# Mutating a minibinder against an Acinetobacter phage tail protein

The target is a phage tail protein from Acinetobacter, possibly a single domain of it: MAIQTINIGNNANDGAGDPARSAFNKINQNFTNNNHAASRLVGTAAGNVMEVGAFGVGKSILLGSQKLSTLRGNGNAFYWQNNGSSISSAGDYPDDNSQAIINLDLNDSTDACAQLSITHNSDFYVRSVNWNVNTFQPWRKILSSKNTTVDANGFIKSASPVVKLFADKIEPNDEAAEQNITFEKLDVGHYLLKGTSGFATEGWYIETPKDANGNILFAVIYQQLENKDIEIKTFKKKFDVESASIIADLDNPVDISTGRWIDIRLQEIPKPVPEMPVVTENDPE

The starting design is a 67-residue minibinder: SEEEAEDAAFFMAFLRAFGIDPDGELARQILAGEADPVDDEDGVDTNAEYLQNYQDAMAEFRERRRQ

Computed backbone of the complex, before any changes:
């Protein structure tokens, strides 16, 4: 039923408005019709009308430095966090990047809930309260097309660590990022990747950009150092008269072409199997 | 002449090394000293680079022949 509009006429006492009884009846109908906001309080209780931002709907709630476990029993809500010191202080986030948090109650008490985290890098995590131990299980990272590959038989497996090397930066994938690799440009066409696990020992380990004819755009000389750092040198290519072949022009170093990169596959580092936390009898009473 | 035959063999070796079709337009352009622009990714004109590589290599080949 629509809101009743009181006719107040055009001018005071012009006889064109609603009679007083009719006007008050419309007012009563507007204030007693639960299908209209006029009869309801603004708030978050049952029967209220919510404003933008209630429970983080329409405008998400900024988290402080509290633990995510303190959201138990606060109801279904949307939150965000982008402050590294707040994440460190709380200590129970799944990731130190900016992230959205969703808290979902599993019942109407503080005993059970689930939490979702989605980072600004599209990583996705889940945890829930285990009823038997009345505490959160460890965060579990969700597998996606970002962190997996599909083999020729259709089986899903973890992606290999790969680094894209540009003339001015590196872009490691998630697996390679776990190694905390640093990049140093030593000179034109001379690059050093520090802190790697070294080249992959099986399969491919380096791929260079090619032109439309299938030829290399520039010549690449690479080596793995004893400390497993990777050194890359790039040169103009030239036709060598004596060998009748394409070789590196060592007198003409050049940078990797703008907008192109070298792909470097690194050695996989086995991950230990995660252990479940043990709850002891001297935890808080 | 013998020199013309050597130059032709060298040109064929160059085309073979770069995988260039000897009957194609690029081979014709290189032999004529031309390089029609190619708009490839990231603005690199690879036809100009092939021509420059050929001219440098042929100049070196001819210089070695004179020594």
């Amino acid at each position: 039923m629509a809101i009743q509009t009181i006719n107040i006429g055009n001018n005071a006492n012009d006889g064109a408005g609603d009679p007083a009884r009719s006007a008050f009846n419309k007012i009563n109908q507007n204030f007693t019709n639960n299908n209209h906001a006029a009869s309801r309080l603004v708030g978050t209780a049952a029967g209220n009308v919510m404003e933008v931002g209630a429970f983080g709907v329409g405008k998400s709630i900024l988290l402080g430095s509290q633990k995510l476990s303190t959201l138990r029993g606060n109801g279904n809500a949307f939150y965000w966090q982008n402050n590294g010191s707040s994440i460190s202080s709380a200590g129970d986030y799944p990731d130190d990047n900016s992230q959205a948090i969703i808290n979902l109650d599993l019942n109407d008490s503080t005993d059970a809930c689930a939490q979702l985290s989605i980072t600004h890098n599209s990583d996705f995590y889940v945890r829930s309260v285990n009823w038997n131990v009345n505490t959160f299980q460890p965060w579990r990272k969700i597998l996606s097309s970002k962190n997996t590959t599909v083999d020729a038989n259709g089986f899903i497996k973890s992606a290999s660590p790969v680094v894209k090397l540009f003339a001015d930066k590196i872009e490691p994938n998630d697996e390679a990022a776990e190694q905390n690799i640093t990049f140093e440009k030593l000179d034109v066409g001379h690059y050093l990747l520090k802190g790697t696990s070294g080249f992959a020992t099986e399969g491919w380990y380096i791929e260079t950009p090619k032109d439309a004819n299938g030829n290399i755009l520039f010549a690449v000389i690479y080596q793995q150092l004893e400390n497993k750092d990777i050194e890359i040198k790039t040169f103009k290519k030239k036709f060598d008269v004596e060998s009748a072949s394409i070789i590196a022009d060592l007198d003409n170093p050049v940078d990797i072409s703008t907008g192109r990169w070298i792909d470097i596959r690194l050695q996989e580092i086995p991950k230990p199997v995660p252990e479940m936390p043990v709850v002891t009898e001297n935890d808080p009473e | 002449s013998e020199e013309e035959a050597e130059d032709a063999a060298f040109f064929m070796a160059f085309l073979r090394a770069f995988g260039i079709d000897p009957d194609g337009e690029l081979a014709r352009q290189i032999l004529a000293g031309e390089a029609d622009p190619v708009d490839d990714e990231d603005g690199v004109d690879t036809n100009a680079e092939y021509l420059q590589n050929y001219q440098d290599a042929m100049a070196e080949f001819r210089e070695r022949r004179r020594q």

Every structure and every effect on binding described here comes from computation, not experiment.

## F10Q/T46P

With F10Q/T46P, predicted affinity fell sharply. Binder F10, in helix 1, had rested against target F239 and V241, and loop residue T46 against target D211. The variant could not be placed reliably on the target. Polar glutamine may have suited the hydrophobic patch poorly, or proline may have distorted the loop.

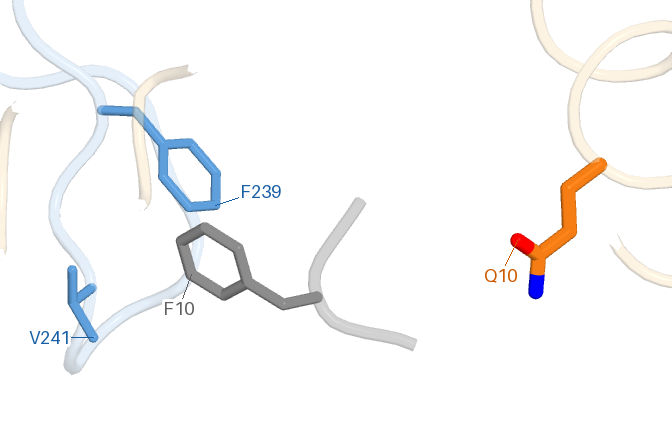
F10Q laid onto the starting pose near target F239 and V241, with the old side chain gray, the new one orange and target residues blue. Throughout, dashed lines are the polar contacts of just the one model drawn; a bond that most other predictions lack is treated as absent in the text.

## F10Y/R64M

The F10Y/R64M variant was predicted to bind worse, and its pose was uncertain. Tyrosine kept the binder's ring but added a hydroxyl near the nonpolar target residues F239 and V241. Methionine, in helix 3, could not reproduce the salt bridge from R64 to target E242. Either change could have been responsible.

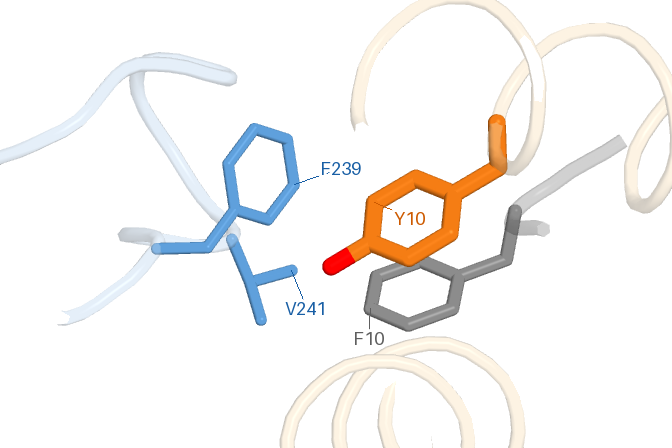
F10Y beside target F239 and V241.

## F14I/F18T

F14I/F18T was expected to reduce affinity greatly. Both helix 1 phenylalanines had lain against target F239, and F18 had also met target N215, K237 and I246. No dependable pose emerged. Smaller, β-branched side chains probably could not cover the same surface, and they also favor helices less.

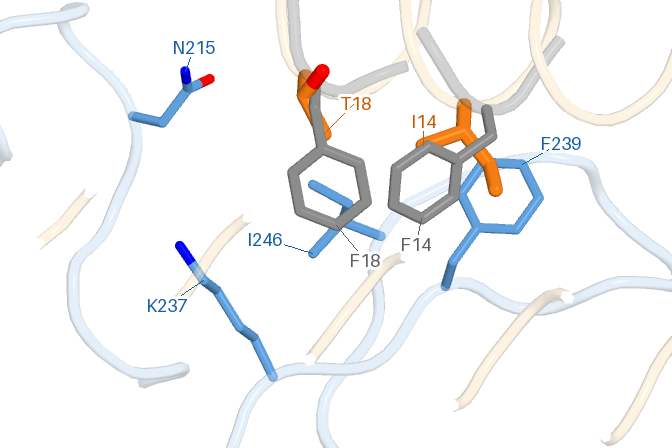
F14I and F18T with target N215, K237, F239 and I246.

## F10M/F18I

Predicted affinity dropped steeply for F10M/F18I, whose placement was also unresolved. Both replacements were hydrophobic, yet each removed a binder ring from around target F239. This suggested that aromatic shape mattered at one or both positions.

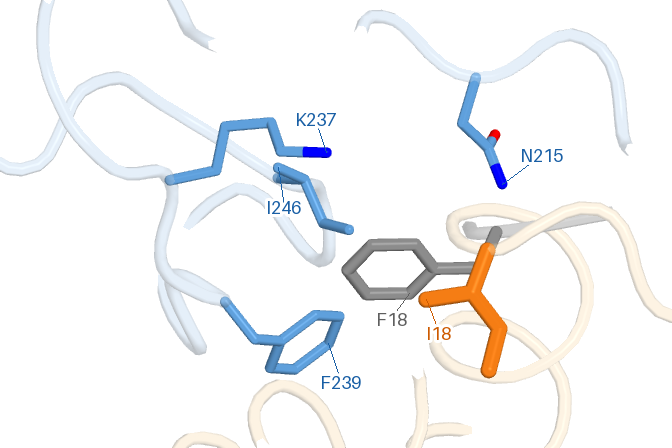
F18I with target N215, K237, F239 and I246.

## D45M/A57S

D45M/A57S was predicted to bind far better and became the working design. Binder loop residue D45 had made no persistent contact, whereas M45 lay against target K236 and K237. Lysine has a long hydrocarbon stem beneath its charge, a plausible partner for flexible methionine. In helix 3, A57 had rested on target F239, while S57 only grazed F239 and V241.

The surrounding contacts shifted too. Binder A17 reached target I246, F18 reached K238, and D42 reached L217. Binder F18 and Y50 lost hydrogen bonds to target N215 and D211, respectively, and D42 packed less against target R260. The methionine offered the clearer explanation, but neither mutation was tested alone.

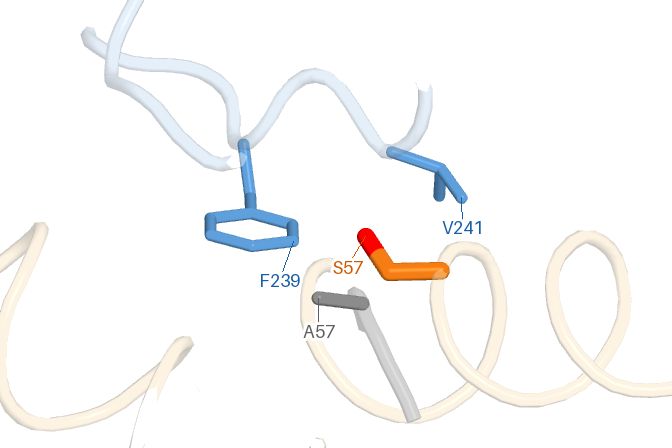
A57S beside target F239 and V241.

## A13V/D39A

A13V/D39A was expected to enhance affinity, and it was carried forward as the working design. Binder A13, in helix 1, had scarcely reached target F239. The larger valine settled against that ring, plausibly extending the hydrophobic contact, although binder F61 drew back from target V241. Loop position 39 had no lasting contact before or after, so the contacts could not explain any contribution from it.

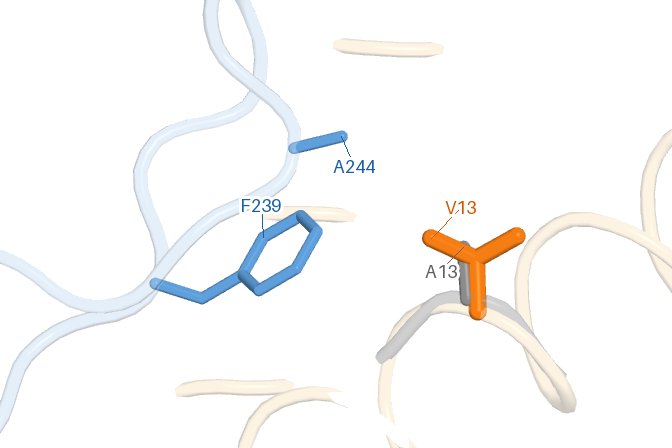
A13V with target F239 and A244.

## V13A/D42E

V13A/D42E left predicted affinity essentially unchanged, and the working design was retained. Restoring alanine loosened the contact with target F239, while binder F61 returned to target V241. In the loop, E42 preserved the contact with target L217 and the salt bridge to R260, but lacked the backbone hydrogen bond between D42 and target S257. Either both changes were tolerated or they offset each other, leaving the value of V13 in doubt.

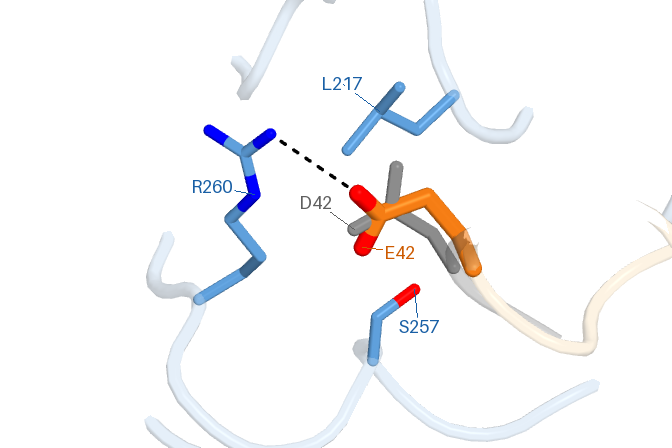
D42E with target L217, S257 and R260.

## D42V/V44Y

The loop mutations D42V/V44Y were expected to hurt binding. Binder Y44 kept valine's contacts with target L217 and F218 and added a hydrogen bond to S257. V42, however, merely brushed target S257 and had no charge to pair with R260. Binder N53 also lost its hydrogen bond to the backbone of target K237. These losses apparently outweighed anything the tyrosine supplied.

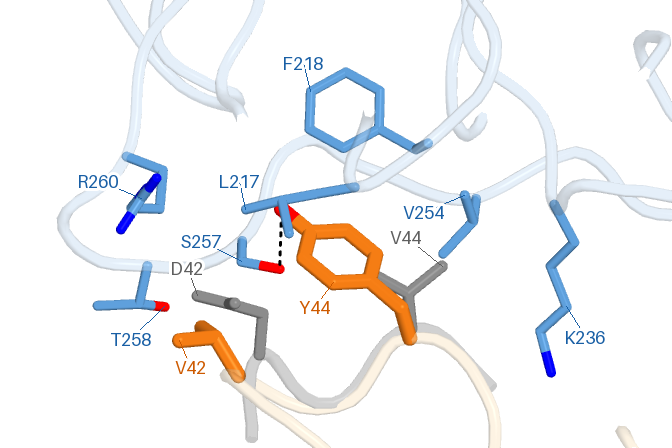
D42V and V44Y among target L217, F218, K236, S257 and R260.

## E49Q/R64Q

For E49Q/R64Q, both in helix 3, predicted affinity fell a long way and the pose became unreliable. Binder E49 had formed a salt bridge with target K236, which neutral glutamine could not do. R64 by then only skimmed target V241 and E242, making the lost acid the likelier cause.

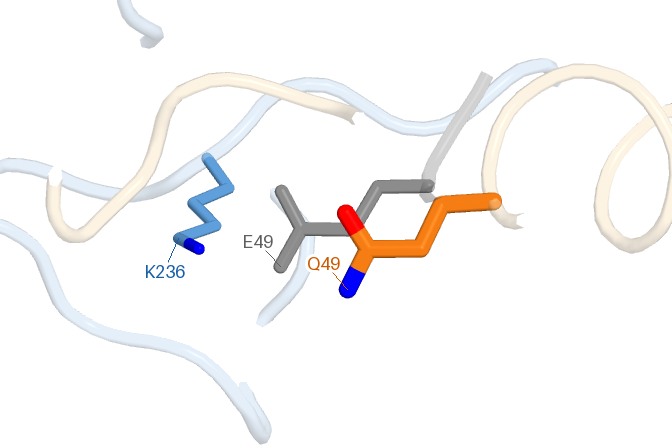
E49Q laid onto the working design's pose beside target K236.

## F14L/E60D

F14L/E60D was predicted to bind much worse, with no trustworthy placement. Leucine removed the binder ring that had met target F239. Aspartate kept the charge of E60 in helix 3 but shortened the stem that had rested on target V241. Both conservative changes may have cost nonpolar contact.

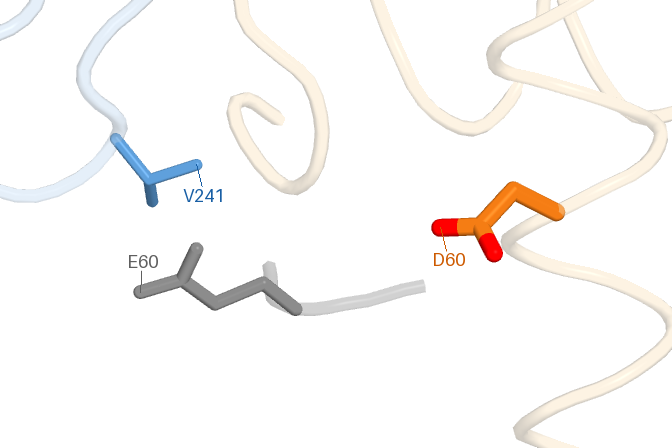
E60D laid onto the working design's pose beside target V241.

## D42E/Y50D

A large loss of affinity was predicted for D42E/Y50D, and its binding geometry remained unsettled. E42 had earlier kept the salt bridge to target R260 in a variant with no net change, so suspicion fell on Y50D. Binder Y50 had only lightly met target K237, which explained little. Aspartate may instead have destabilized helix 3.

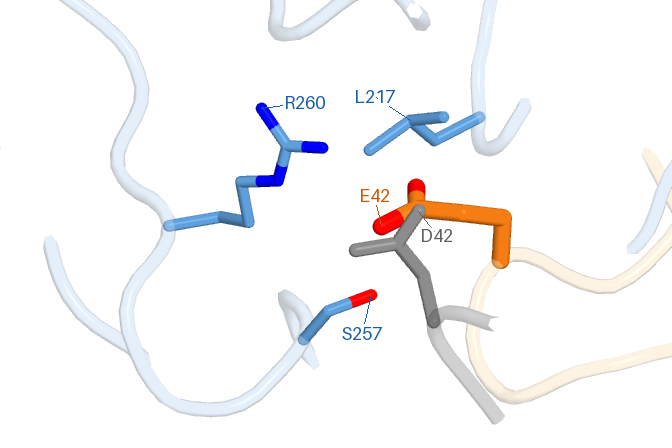
D42E laid onto the working design's pose with target L217, S257 and R260.

## D42H/M45Y

D42H/M45Y was expected to reduce affinity substantially. Binder H42 stayed against target L217 but traded the R260 salt bridge for a hydrogen bond and lost the bond to S257. Y45 still lay on target K236 and K237 and hydrogen-bonded to the K237 backbone. Meanwhile, binder N53 lost its bonds to the backbone of target K237 and F239, and E49 packed less against target K236. The bulky tyrosine may have displaced these neighbors, compounding the loss of charge.

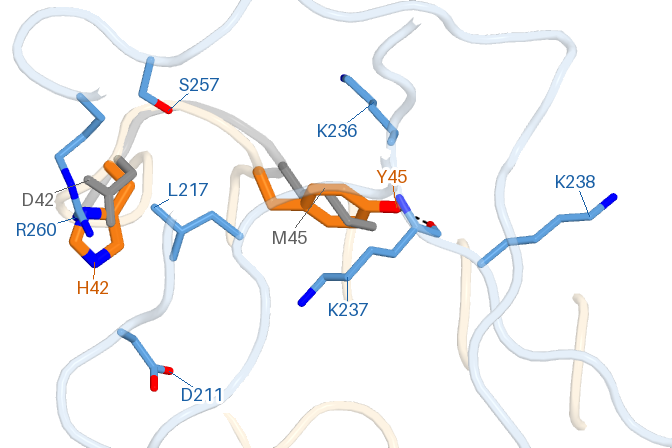
D42H and M45Y among target L217, K236, K237, S257 and R260.

## N53I/E60V

Predicted affinity declined steeply with N53I/E60V in helix 3. Binder N53 had hydrogen-bonded to the backbone of target K237 and F239, whereas isoleucine, lacking an amide, hardly reached them. V60 maintained contact with target V241. Binder F18 shifted from target K237 and K238 to N215, A17 left target I246, and M45 gained target D211. The asparagine had probably helped align the binder with the target strand.

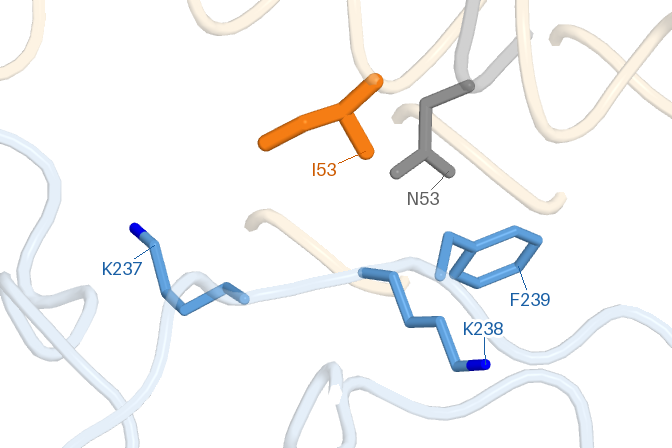
N53I with target K237, K238 and F239.

## Y50D/N53D

Y50D/N53D was expected to hurt binding severely, and no convincing pose was found. Aspartate resembles asparagine in shape, but cannot donate a hydrogen bond to a backbone carbonyl along target K237 to F239. Because Y50D had already accompanied a large predicted loss, N53D could not be singled out.

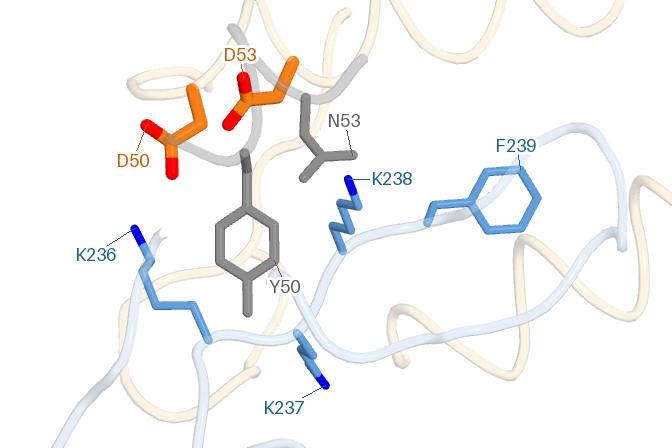
Y50D and N53D with target K236, K237, K238 and F239.

## F14H/F61L

The F14H/F61L variant was predicted to bind far worse and could not be positioned with confidence. Histidine offered target F239 a smaller, more polar ring than binder F14 had. F61, in helix 3, had been only marginally in contact with target V241. Position 14 was therefore the likelier cause, although leucine might have disturbed the binder's own packing.

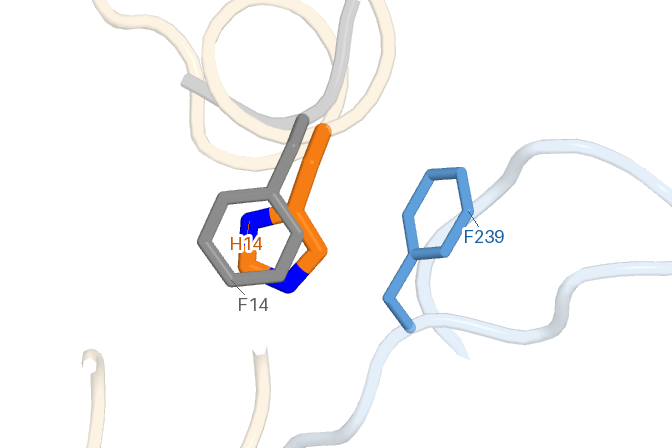
F14H beside target F239.

## E60N/R64W

E60N/R64W lowered predicted affinity. The shorter N60 only grazed target V241, where binder E60 had rested, and W64 found no steady partner in place of arginine's faint contacts with target V241 and E242. Binder F61 moved back onto target V241, apparently without making up the difference.

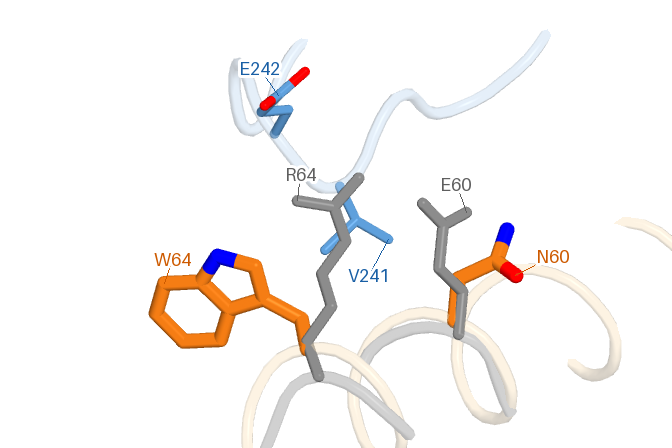
E60N and R64W with target V241 and E242.

## The final design and the target's preferences

The best design carried A13V/D39A/D45M/A57S, had a confidently modelled interface, and was predicted to bind far better than the start: SEEEAEDAAFFMVFLRAFGIDPDGELARQILAGEADPVADEDGVMTNAEYLQNYQDSMAEFRERRRQ

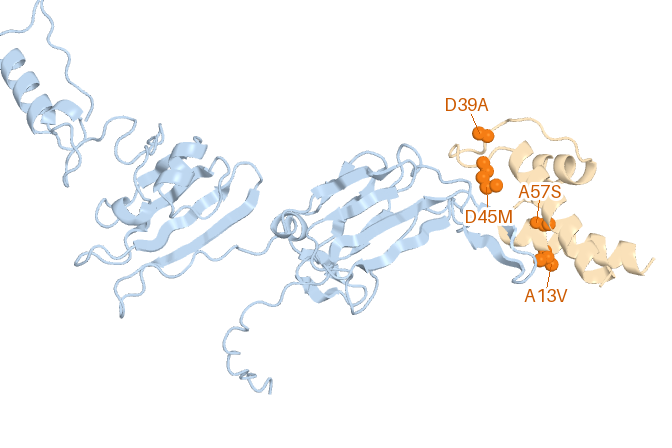
The final complex, with the target pale blue, the binder pale orange and side chains that differ from the start as orange spheres.

Because mutations came in pairs, individual preferences remained inferences. The predictions favored a hydrophobic face around target F239, V241 and I246, built from binder F10, F14 and F18 with the smaller A17 and, less certainly, V13. Along the neighboring target residues, they favored a flexible nonpolar side chain, M45, against K236 and K237, and an amide, N53, for the backbone of K237 and F239. Acids at binder positions 42 and 49 suited target R260 and K236, while V44 covered target L217 and F218, and the stem of E60 covered V241.

The predictions disfavored variants that replaced the three helix 1 phenylalanines, even conservatively, neutralized either salt-bridging acid, gave up N53, shortened E60 or put aspartate at position 50. Larger aromatic side chains in the loop added hydrogen bonds, but those variants lost established polar contacts and were predicted to bind worse.